# Mutating an antibody against HypA

The starting design is an antibody Fv that lies along a strand and a neighbouring helix of the bacterial hydrogenase maturation factor HypA.

HypA: MHEMSITRSIVETVEKEMDRAELTRLDKVRIRVGELTAVEPDVLRFCFETTIKGTRLEGAALDIEEVPLTGRCKDCGNSFRITAFESLCPKCKCTRIERTGGTELDIQSIEAY

Starting Fv: VH: EVQLVESGGGLIQPGGSLRLSCAASGFTLSDYDMSWVRQAPGKGLEWVSVIAGEIALVYADSVKGRFTISRDNSKNTLYLQMSSLRAEDTAVYYCARGVDGALDYWGQGTMVTVSS VL: DIQMTQSPFTLSASVGDRVTITCRASQSIGNKLNWYQQKPGKAPKLLIYAASSLQSGVPSRFSGSESGTDFTLTISSLQPEDFATYYCQQSYSRRSTFGQGTKVEIK

Numbering is sequential along each chain. Antibody residues carry VH or VL, and all others belong to HypA. In CDR-H2, VH I55 and VH L57 form backbone hydrogen bonds with the strand at I110 and A112. VH K64 makes a salt bridge with D27, while CDR-L3 meets A21, L23 and Y113. All structures and outcomes here come from computation, not experiment.

Each candidate is compared with the template, the best design so far, which changes only after an improvement.

## Candidate 1

Problem: VH A52 grazes A21, VH L57 and VH Y59 line the strand, and VL R95 touches Y113. What does VH A52P/L57I/Y59T with VL R95F do?

Solution: The modelled interface deteriorates sharply, leaving no reliable pose. Proline may distort CDR-H2, but no mutation is isolated.

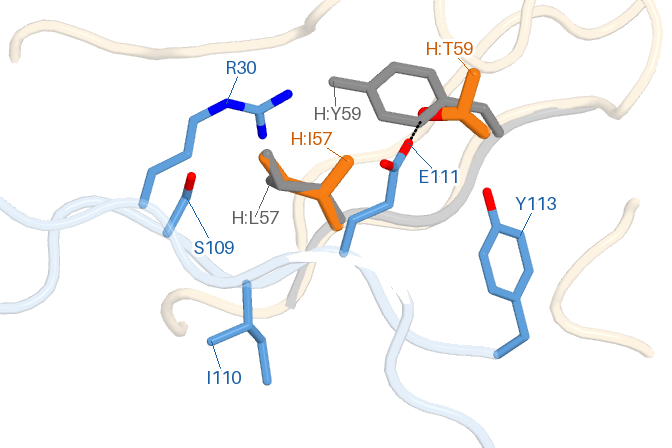
VH L57I/Y59T near S109, I110 and E111, with old side chains gray, new ones orange and target residues blue. The close-ups each come from a single predicted structure, whose polar contacts are dashed; only those that persist from model to model count as bonds in the text.

## Candidate 2

Problem: VL R94 hydrogen-bonds to the A21 backbone and touches L23, while VL R95 meets Y113. How does VL R94L/R95N fare?

Solution: The modelled interface deteriorates greatly, and placement becomes uncertain. Leucine's side chain cannot hydrogen-bond, which may contribute.

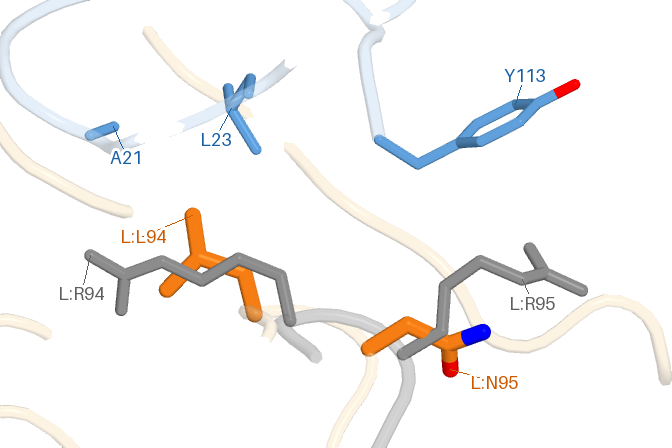
VL R94L/R95N beside A21, L23 and Y113.

## Candidate 3

Problem: VH I55, VH L57 and VH Y59 follow the strand, and VH V58 contacts L23. What follows from VH I55L/L57K/V58I/Y59F?

Solution: The modelled interface deteriorates. Without a dependable pose, the cause stays unclear.

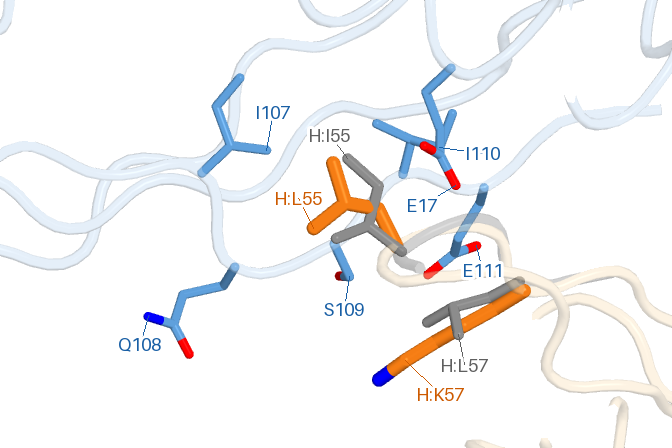
VH I55L/L57K with E17 and strand residues I107 to E111.

## Candidate 4

Problem: VH E54 forms a salt bridge with R20 but sits near the negative E17. What does VH E54A change?

Solution: The modelled interface holds steady. Alanine only brushes E17, so losing an attraction and a repulsion may cancel out.

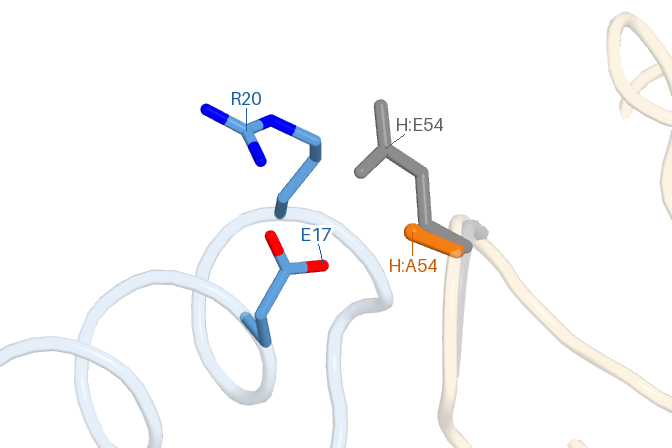
VH E54A beside E17 and R20.

## Candidate 5

Problem: VH A56 rests against I110, and VH Y59 against E111. What happens with VH A56I/Y59M?

Solution: The modelled interface deteriorates, and no trustworthy pose emerges. Isoleucine may crowd the site, or the tyrosine ring may be missed.

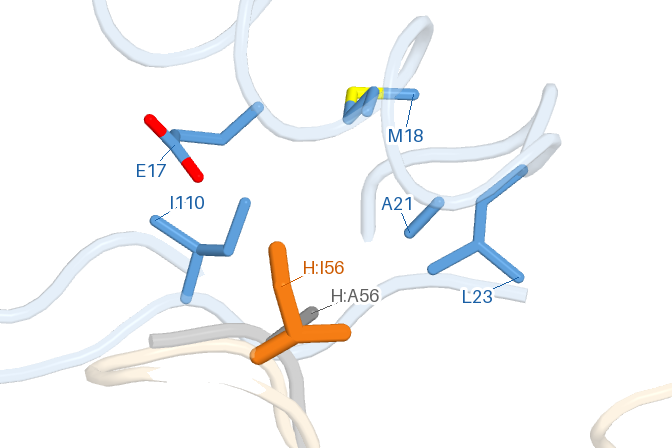
VH A56I among M18, A21, L23 and I110.

## Candidate 6

Problem: VL R94 contacts A21 and L23, whereas VH L29, VL K32 and VL S93 have no consistent contact. How does VH L29I with VL K32R/S93I/R94Q fare?

Solution: The modelled interface improves, making this the template. VL Q94 keeps the A21 hydrogen bond and L23 contact, VL R32 grazes E22, and neither new isoleucine engages HypA. A neutral donor apparently suffices at VL 94, but the contacts do not explain the gain.

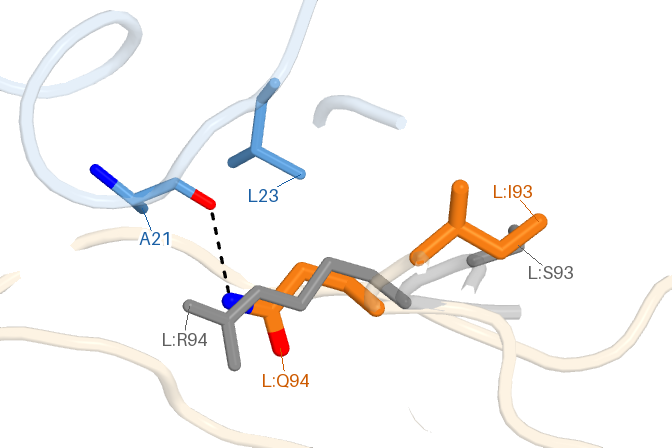
VL S93I/R94Q near A21 and L23.

## Candidate 7

Problem: VH I55 touches E17, S109 and I110, and VH A56 also meets I110. What does VH I55L/A56H do?

Solution: A large deterioration of the modelled interface follows, with no settled pose. Histidine may be too bulky beside the paired backbones.

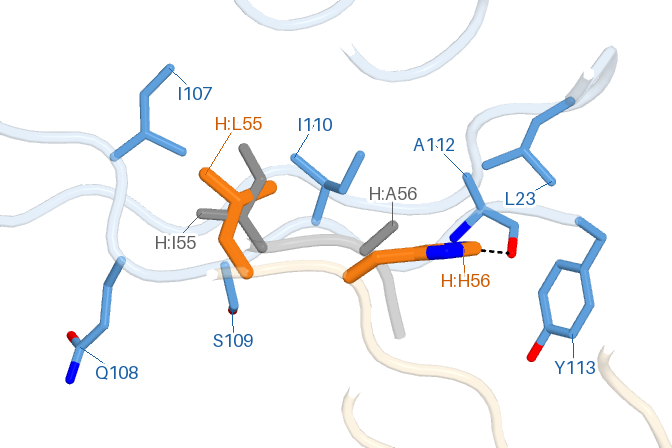
VH I55L/A56H near L23, S109 and I110.

## Candidate 8

Problem: VH A56 contacts I110, VH L57 pairs with the strand, VL Q94 bonds to A21, and VL R95 meets Y113. What about VH A56M/L57I with VL Q94L/R95W?

Solution: The modelled interface deteriorates severely, and the Fv cannot be placed reliably. Added bulk and a lost hydrogen-bond donor are possible causes.

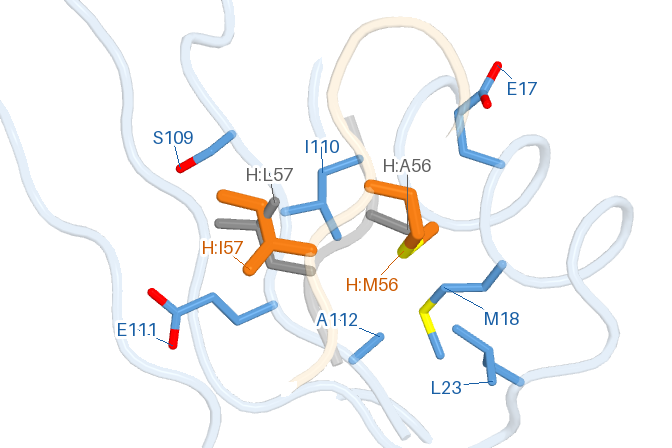
VH A56M/L57I among M18, L23, S109 and I110.

## Candidate 9

Problem: VH A56 and VH Y59 lie against I110 and E111, respectively. What results from VH A56F/Y59R?

Solution: The modelled interface deteriorates, and the pose changes. VH F56 meets E35, L69 and T83, while VH R59 finds no lasting partner. The ring may not fit the original site.

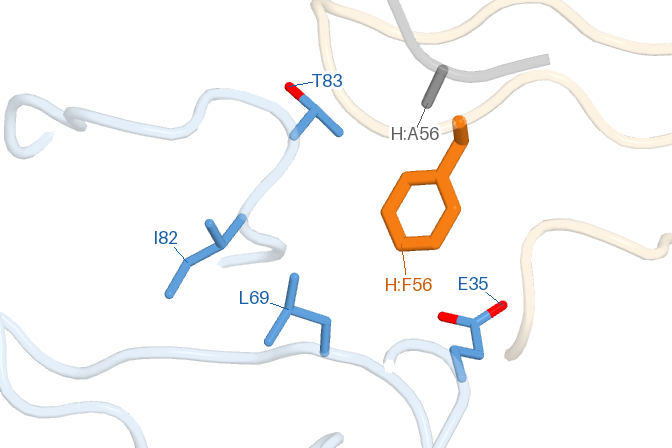
VH A56F near E35, L69 and T83, with the old binder laid onto the new pose.

## Candidate 10

Problem: VH A52 only just reaches A21. What does VH A52L do?

Solution: This single mutation improves the modelled interface and joins the template. Leucine nestles against A21 and L23, probably burying nonpolar surface that alanine leaves open. Elsewhere, VH E54 no longer sits near E17, though VH K64 and VL R95 approach the like-charged R25.

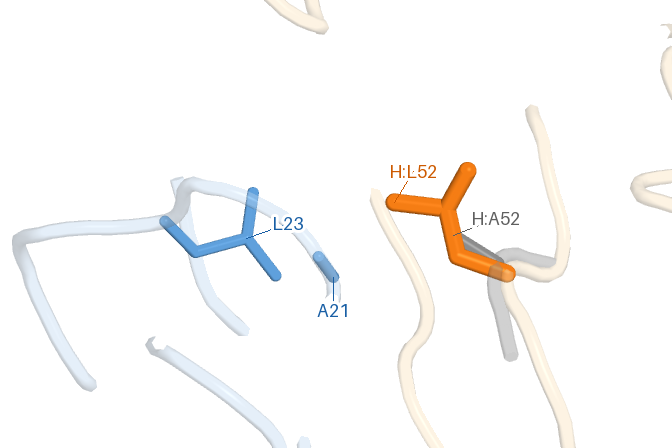
VH A52L beside A21 and L23.

## Candidate 11

Problem: VH L52 and VL Q94 both contact A21 and L23, while VL G30 and VL I93 lack steady partners. How does VH L52A with VL G30S/I93G/Q94R fare?

Solution: The modelled interface deteriorates sharply. VL R94 preserves glutamine's contacts, but VH A52 merely grazes A21, VH E54 nears E17 again, and VH K64 leaves Y113. Lost leucine packing likely explains part of the drop.

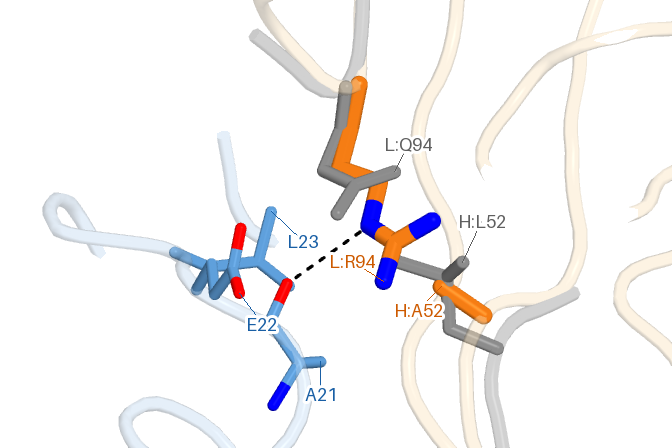
VH L52A and VL Q94R with A21, E22 and L23.

## Candidate 12

Problem: VH I55 and VH L57 pair with the strand, VH Y59 touches E111, and VL R95 meets Y113. What follows from VH I55L/L57I/Y59R with VL R95G?

Solution: The modelled interface deteriorates greatly, although backbone pairing survives and VH R59 gains a salt bridge with E111. Both VL 95 and VH K64 lose Y113, which may outweigh that gain.

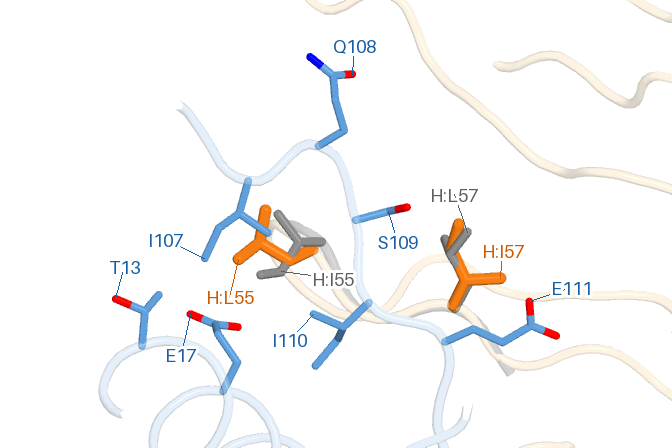
VH I55L/L57I near E17, I107, S109 and E111.

## Candidate 13

Problem: VH L52 covers A21 and L23, and VH E54 now has no stable contact. What does VH L52A/E54S do?

Solution: The modelled interface is essentially unchanged. Alanine scarcely reaches A21, but serine hydrogen-bonds to R20. That bond, or removing a negative charge near E17, may offset the lost packing.

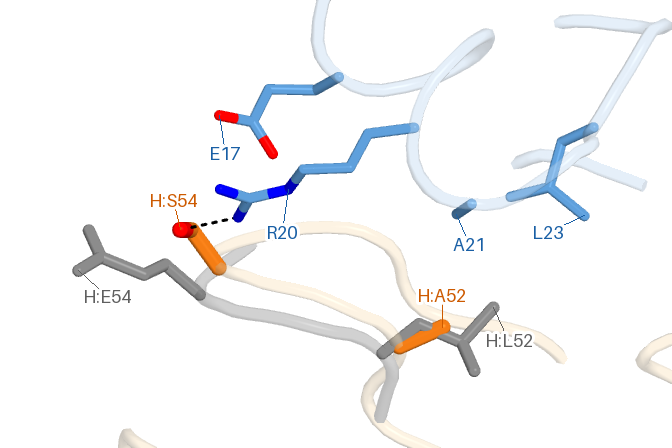
VH L52A/E54S with E17, R20, A21 and L23.

## Candidate 14

Problem: Neither VH E54 nor VH G98, in CDR-H3, touches HypA consistently. How does VH E54P/G98V fare?

Solution: The modelled interface improves, and both mutations enter the template. Proline rests against E17, and the VH L52 backbone gains a hydrogen bond to R20. Valine makes no steady contact. Either mutation might stiffen its loop, so credit cannot be assigned.

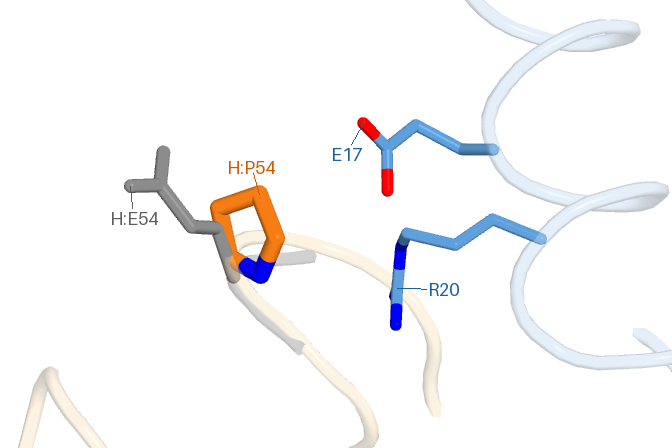
VH E54P beside E17 and R20.

## Candidate 15

Problem: VH P54 lies against E17. What happens with VH P54I?

Solution: With isoleucine, the modelled interface deteriorates. The E17 contact disappears, perhaps because a branched side chain suits this loop poorly.

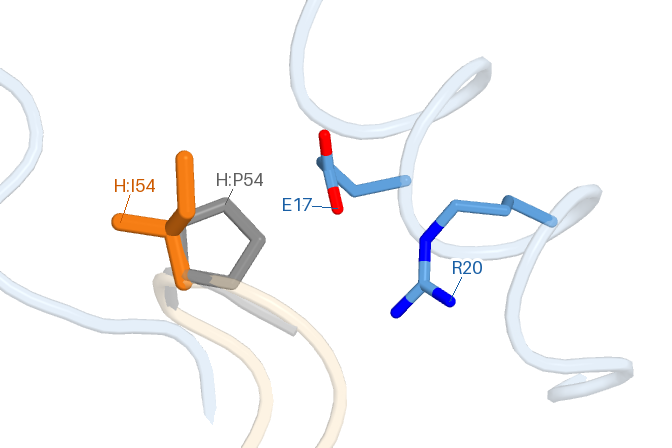
VH P54I beside E17 and R20.

## Candidate 16

Problem: The template retains VH P54 against E17. What does VH P54R do?

Solution: The modelled interface stays about level. Arginine skims I107, and the bond from VH L52 to R20 is lost. Proline thus seems replaceable, perhaps because a positive charge is comfortable near E17.

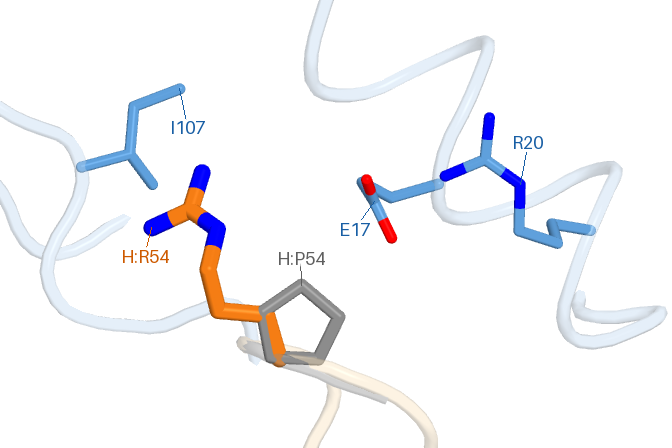
VH P54R with E17, R20 and I107.

## The best design and what HypA wants

Candidate 14 is the best design, with a modelled interface greatly improved over the start. It carries VH L29I/A52L/E54P/G98V and VL K32R/S93I/R94Q.

Final Fv: VH: EVQLVESGGGLIQPGGSLRLSCAASGFTISDYDMSWVRQAPGKGLEWVSVILGPIALVYADSVKGRFTISRDNSKNTLYLQMSSLRAEDTAVYYCARVVDGALDYWGQGTMVTVSS VL: DIQMTQSPFTLSASVGDRVTITCRASQSIGNRLNWYQQKPGKAPKLLIYAASSLQSGVPSRFSGSESGTDFTLTISSLQPEDFATYYCQQSYIQRSTFGQGTKVEIK

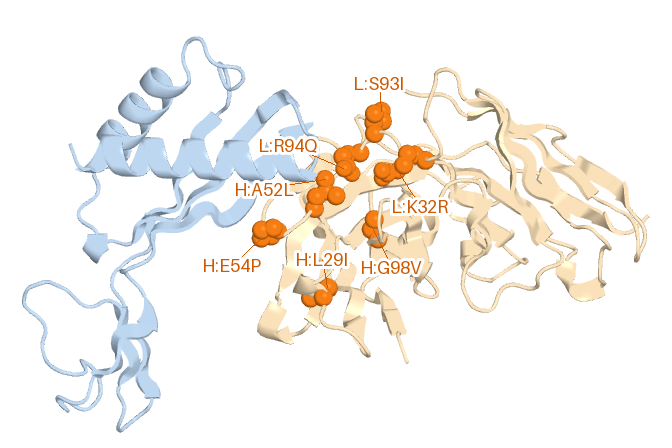
The final complex, with HypA pale blue, the Fv pale orange and mutated side chains as orange spheres.

The predictions favor a CDR-H2 that pairs with the backbone of I110 and A112 through VH I55 and VH L57, with a small alanine between them, VH V58 against L23 and VH Y59 against E111. Leucine at VH 52, covering A21 and L23, is the only gain traced to one mutation. VH 54 accepts proline or arginine more readily than isoleucine.

Around this core, the favored designs keep a hydrogen-bond donor at VL 94 for A21, VL R95 against Y113, and VH K64 paired with D27. The predictions argue against enlarging VH 56, placing leucine at VL 94, or replacing VH I55, VH L57, VH Y59 or VL R95, although all these warnings come from combined mutations.